Editing a minibinder against L-rhamnose mutarotase

The target is a bacterial L-rhamnose mutarotase, an enzyme that interconverts the anomers of L-rhamnose. The site consists of hydrophobic strand residues bordered by helices and loops that mix nonpolar and charged side chains.

Target sequence: MARVGFTMKIKPEYREEYLKIHENVDHPLIDEYRRLGVNNYAIYLAEDGTLFAFLECDDFEAYKKAVEGSPNQKAWGTKVYHMFDIKPDQPGGLVMLTEAFHMDQKTP

Starting 80-residue binder: SGADEARARARAERFLLTFWLVLQILRGTDDPDEVRAALERWTRLVRDFEGMSAEARRKADRLVDRLRALLREREREAAQ

Co-folded model of the target and the binder:
Amino acid sequence: MARVGFTMKIKPEYREEYLKIHENVDHPLIDEYRRLGVNNYAIYLAEDGTLFAFLECDDFEAYKKAVEGSPNQKAWGTKVYHMFDIKPDQPGGLVMLTEAFHMDQKTP
Amino acid sequence: SGADEARARARAERFLLTFWLVLQILRGTDDPDEVRAALERWTRLVRDFEGMSAEARRKADRLVDRLRALLREREREAAQ
């Protein structure tokens, strides 16, 4: 089980569009993530355009391999790339986070 | 010390994961100039990274190769 948290930044004027397009992040990409053992994937959006992403996956190496070849992942990327305020390849564009706390969801 | 080695390994793993994530997101641009700028930056970052094990260096080099391949793809698309 692997957990990954990171930030990205969109332009604040795209907040409503970003939320709207993610109402319809549907079926082929979501189904693909489920087949790959993605147990939880959440993105939170702040008023200044900061995105906080969290991903939990059973086998992160298998997930990475599958995503690299995924037409669904590419198609989604092309819909959102223009919204980035700081491009992800630039300093501050994608910032990996350290997990400070995680509560186990399983009971004894 | 063992703690220093663990921290160095963690820094390299974090670097590699960051690079991999950046590469996946860059697939969303059709602009070869953006991909070329990323390739130049990440080639320098890999070159300048200190304390990377031989295995981690091989992984970093493969990511640079993948980014170079993405650049070639975007250049071919732009030429059509």

All structures and rankings here were computed, and none was measured. In the starting model, the binder's first helix laid L17, W20, L21, V22 and I25 across the site, while its second and third helices reached the edges.

The first variant, L23I, ranked better than the start and became the current lead. Neither side chain at this first-helix position kept a contact with the target, although binder L26 shifted from target D89 to P88. The branched isoleucine may have adjusted the helix's packing, but the contacts gave no direct explanation.

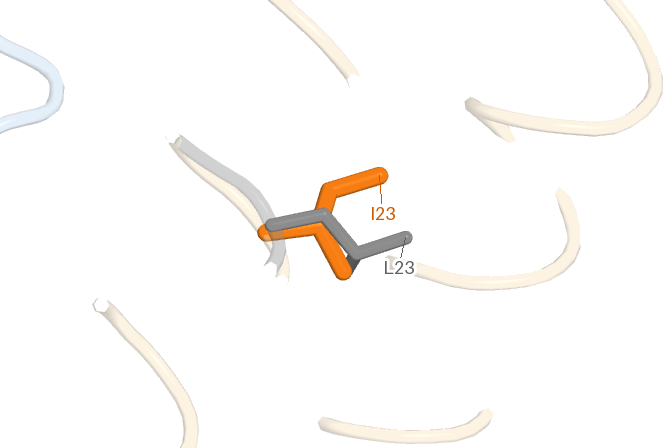
L23I, with no target residue near enough to draw; close-ups show old side chains in gray, new ones in orange and target residues in blue. These views use one predicted model apiece and draw its polar contacts as dashes; the description keeps to bonds found in a majority of the models.

L21M left the ranking about level and was not kept. In the middle of the first helix, methionine preserved leucine's packing against target F6 and L94 and added M96, while binder L26 lost target P88. This hydrophobic patch seemed to accept either side chain here.

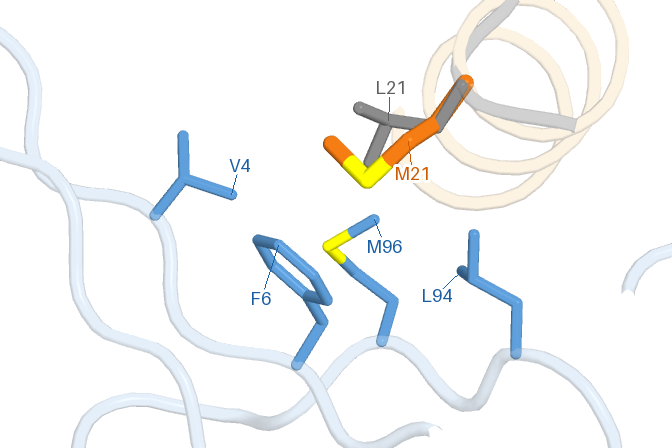
L21M beside target V4, F6, L94 and M96.

With T18R/E34D, predicted affinity increased, and both edits were carried forward. Binder T18 had only grazed target L94 and M96, whereas arginine rested against M96, as binder L21 now did too. On the second helix, E34 had leaned on target Y81. The shorter aspartate hydrogen-bonded to Y81 and formed a salt bridge with target K87. Either edit could have supplied the gain.

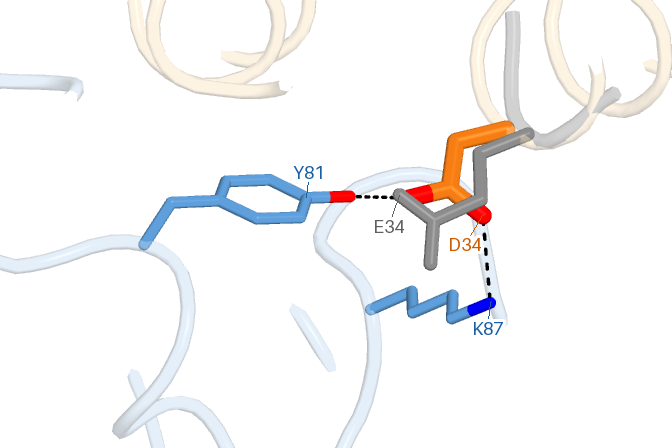
E34D with target Y81 and K87.

Q24M/T29V ranked far worse and was dropped. Methionine extended binder position 24 from target V67 to E68 as well, and valine in the following loop stayed against target Y81. Contacts appeared nearby, but binder I25 lost target M8 and F84, and binder L26 lost target P88. The pair may have traded central hydrophobic packing for less useful contacts at the rim.

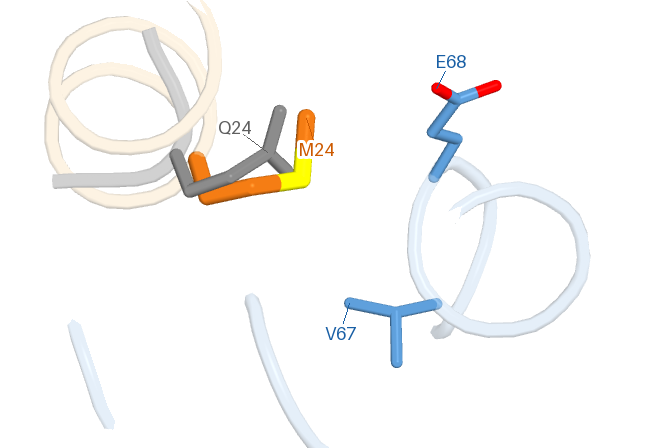
Q24M next to target V67 and E68.

D4E made no appreciable difference to the ranking, so the current lead stood. Both acids, near the beginning of the binder's first helix, lacked any lasting contact with the target.

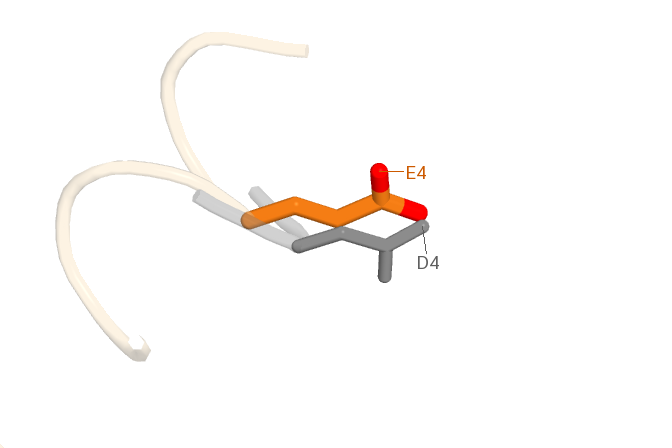
D4E, with no target residue within drawing distance.

Predicted affinity decreased sharply with V22F/L26W. In the current lead, V22 fitted against target P88, D89 and L94, and L26 against target Y81 and P88. The variant could not be placed reliably on the target and was discarded. Two large aromatics probably crowded the target's loop, though either alone might have been responsible.

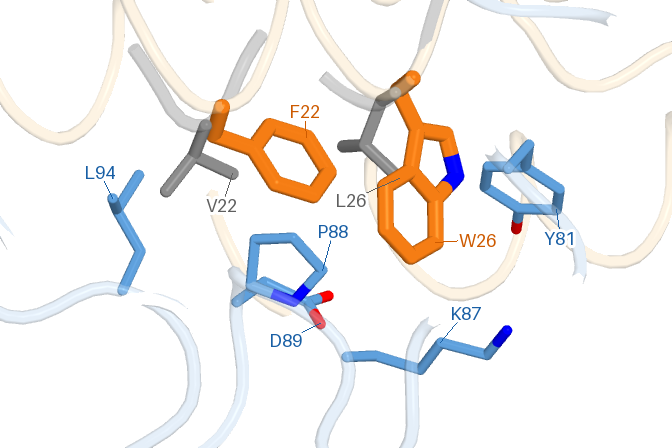
V22F/L26W among target Y81, K87, P88, D89 and L94.

R27K/G28N, at the end of the first helix, ranked worse and was not adopted. Arginine had hydrogen-bonded to the target backbone at V67 and S70, while lysine bonded to it at E68. Asparagine pressed against target G77, T78 and Y81, which glycine had only brushed, and binder L26 lost target Y81. Filling that small gap may have displaced the helix, but this variant could not separate the two edits.

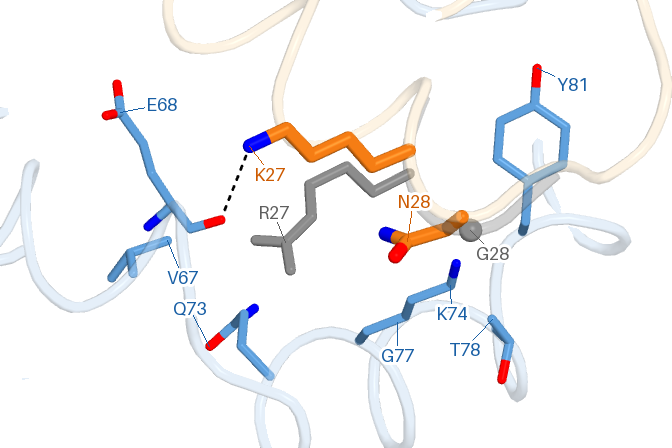
R27K/G28N with target V67, E68, Q73, K74, G77, T78 and Y81.

A38D/E77Y brought a large decrease in predicted affinity and was set aside. On the second helix, A38 had sat against target D89, so aspartate put two negative charges together. Binder R18 and R41 gained contacts with that target loop, but V22 and L26 lost packing. Third-helix position 77 had no stable target contact before or after, making charge repulsion the likelier, though unisolated, cause.

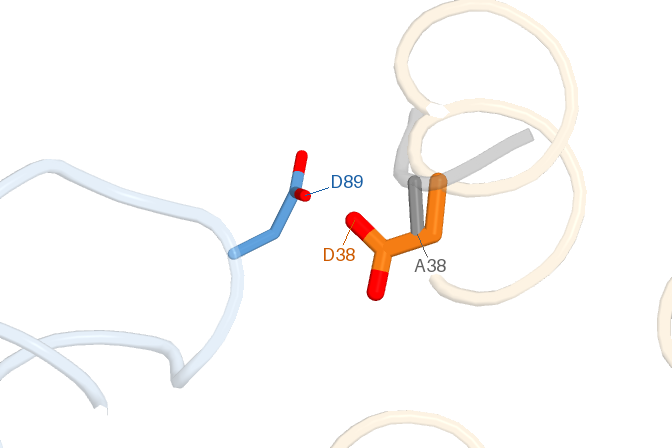
A38D beside target D89.

L21S ranked far worse, and leucine stayed. It had packed against target F6, L94 and M96, and with serine there was no dependable model of the complex. A small polar side chain presumably could not cover the hydrophobic patch that both leucine and methionine had reached.

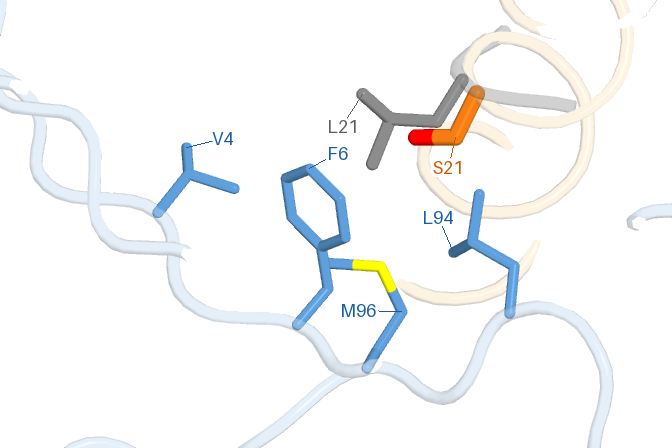
L21S laid onto the earlier design's pose, with target V4, F6, L94 and M96.

For T29Y/E77P, predicted affinity decreased greatly, and neither edit was kept. Tyrosine in the binder's loop retained threonine's contact with target Y81 and added K87 and P88. However, binder I25 and L26 lost target Y81, and binder R14 lost its packing against target M96. Tyrosine may have displaced its neighbours, or proline, which made no lasting target contact, may have disturbed the third helix.

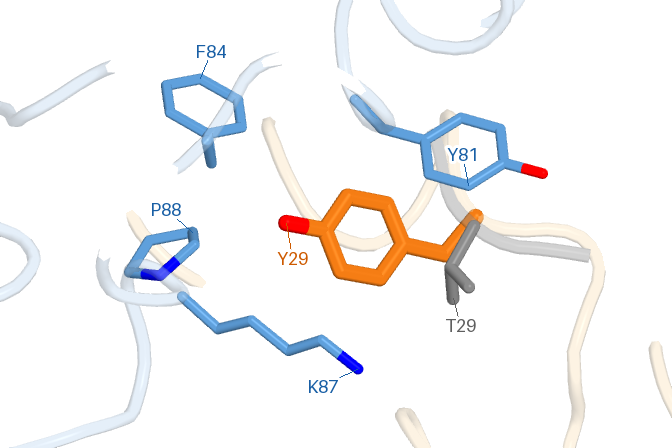
T29Y near target Y81, F84, K87 and P88.

L17D/R27K ranked better and became the current lead. Binder L17 had touched target V4, F60 and M96. Aspartate kept F60 and formed a salt bridge with target K64, despite lying near the like-charged target E61. Binder K27 gave up arginine's backbone hydrogen bonds to lie along target Q73 and K74. Meanwhile, binder W20 exchanged target E68 for F60, and binder K59 paired with target E61. Together, the edits appeared to improve the fit against the target's helices.

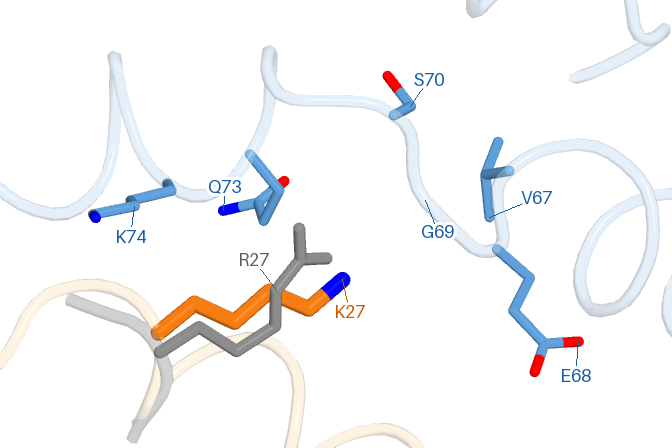
R27K with target V67, E68, G69, S70, Q73 and K74.

L21M/K27R ranked far worse than this lead and was rejected. Methionine touched the same target residues as leucine, while arginine left target Q73 and K74 for G69 and the S70 backbone. Farther along the helix, binder R14 lost its hold on target M96 and T98. That loss may have mattered, and methionine's earlier neutrality need not have carried over to this background.

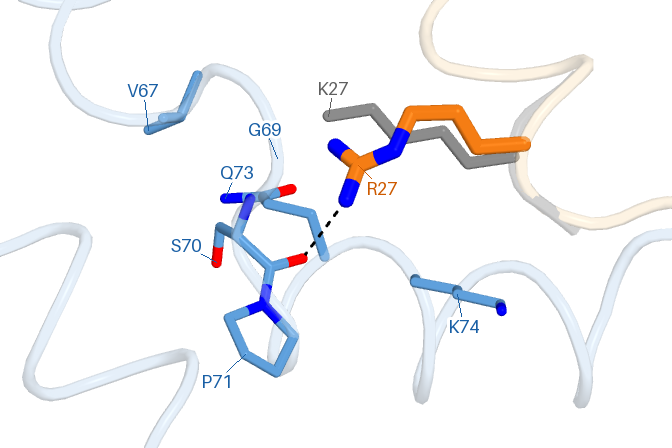
K27R, from L21M/K27R, with target V67, G69, S70, P71, Q73 and K74.

K27R alone decreased predicted affinity, so lysine remained. Arginine again abandoned target Q73 and K74, hydrogen-bonding to the backbone of G69 and S70, and the salt bridge from binder K59 to target E61 disappeared. This isolated a preference for lysine in the current lead. It also suggested that G28N had been the liability in R27K/G28N, and that L21M had deepened the loss in L21M/K27R.

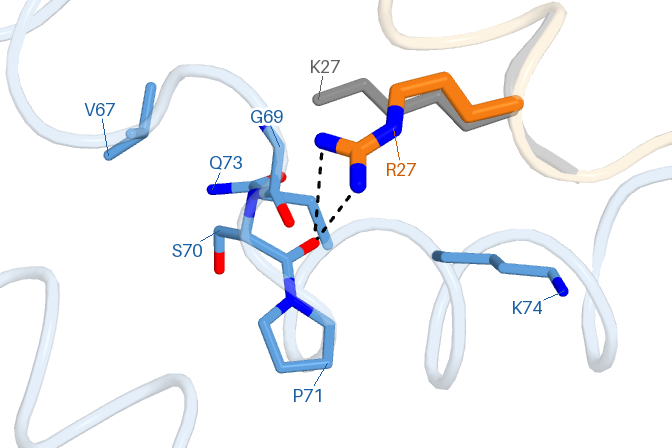
K27R beside target V67, G69, S70, P71, Q73 and K74.

E5R/K27R ranked worse and was not retained. Binder position 5, early in the first helix, had no consistent target partner with either charge. R27 kept target K74 this time but lost Q73, again turning toward G69 and the S70 backbone. The result resembled K27R alone, with no clear role for E5R.

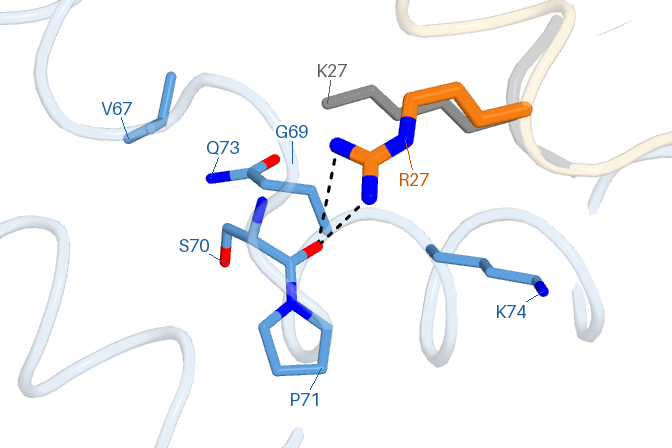
K27R, from E5R/K27R, with target V67, G69, S70, P71, Q73 and K74.

Predicted affinity was essentially unchanged by E13K, and glutamate stayed. Neither residue at this first-helix position engaged the target steadily, which probably explains why reversing the charge was tolerated.

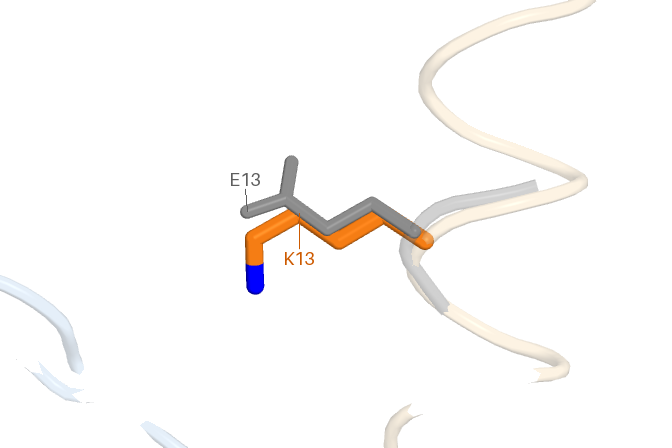
E13K, with no target residue close enough to show.

Q24D ranked far worse and was discarded. Binder Q24 had only skimmed target Q73 in this lead, yet the variant had no reliable bound arrangement. So light a contact does not explain the loss. Aspartate's poor helix propensity, or the cost of partly burying a charge, may have contributed.

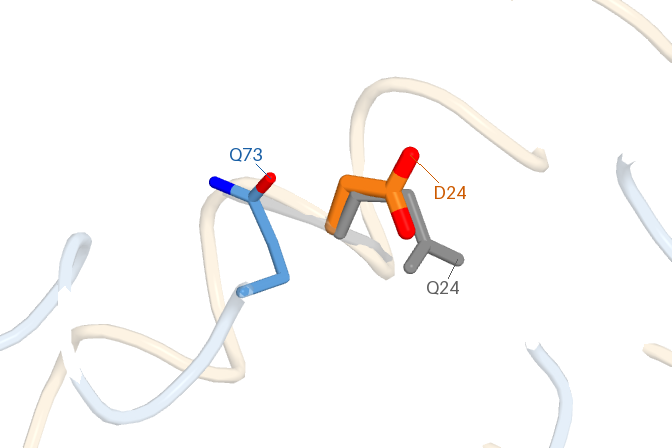
Q24D superimposed on the earlier design's pose, with target Q73.

With R14F/L21F, predicted affinity decreased, leaving the current lead in place. Binder F14 packed against target M96 and L97 but could not replace arginine's hydrogen bonds to their backbone and to target T98. Binder F21 added target V4 and F60 to leucine's partners, while binder V22 lost target L94. Lost hydrogen bonds, excess bulk or both could have outweighed the broader packing.

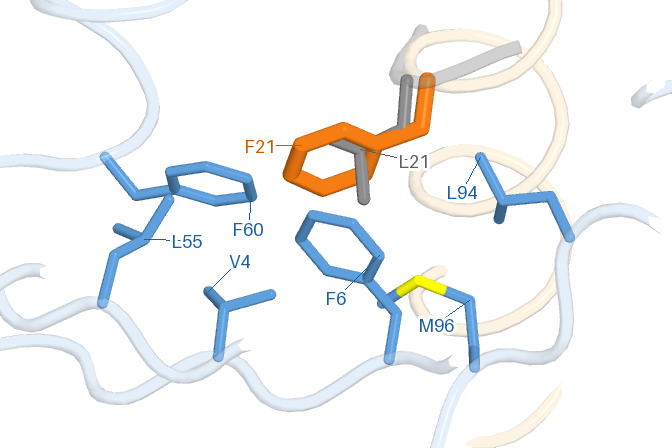
L21F among target V4, F6, L55, F60, L94 and M96.

W20A ranked far worse and was not kept. The first-helix tryptophan had spread across target F60, Y63, K64 and V67, and without it the binder could not be positioned with confidence. Alanine's methyl group was presumably much too small to cover that helical face.

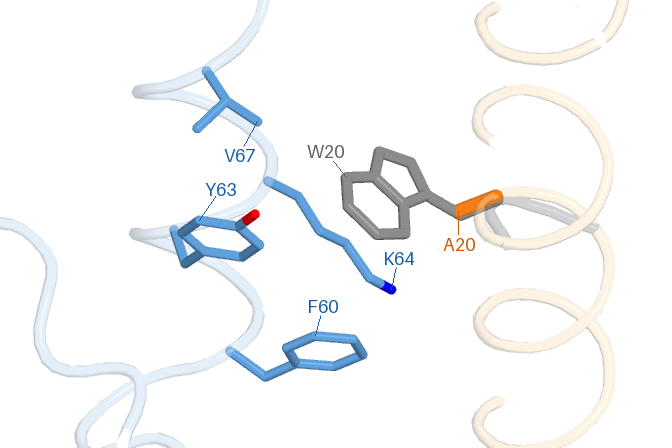
W20A laid onto the earlier design's pose, with target F60, Y63, K64 and V67.

The best design overall carried L17D/T18R/L23I/R27K/E34D. It ranked far better than the start, and its interface was predicted with confidence.

Final sequence: SGADEARARARAERFLDRFWLVIQILKGTDDPDDVRAALERWTRLVRDFEGMSAEARRKADRLVDRLRALLREREREAAQ

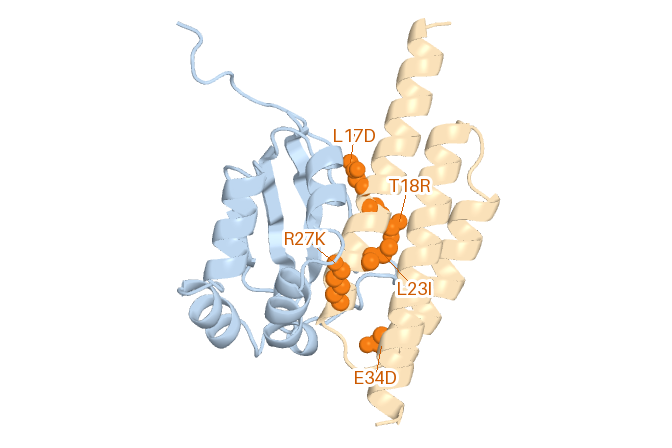
The whole final complex, with the target pale blue, the binder pale orange and side chains that differ from the start as orange spheres.

For this target, the predictions favor a helix with a closely fitted hydrophobic face. That means a large aromatic at binder position 20 against target F60, Y63, K64 and V67, and leucine at 21 over target F6, L94 and M96. Aliphatic side chains at binder positions 22, 25 and 26 complete the packing around target P88.

Around that core, they favor lysine over arginine at binder position 27, along target Q73 and K74. The best model also had binder R14 hydrogen-bonding to target M96 through T98, R18 against target M96, and D17 and D34 paired with target K64 and K87, although none of these was tested alone. Isoleucine was preferred to leucine at binder position 23 without a direct contact.

The predictions argue against alanine at binder position 20, serine at 21 and aspartate at 24. Paired edits suggest, less certainly, avoiding an acid at binder position 38 opposite target D89, and extra bulk at binder positions 22, 26, 28 and 29. Several variants gained contacts and still ranked worse, so a new contact is best judged by what it displaces.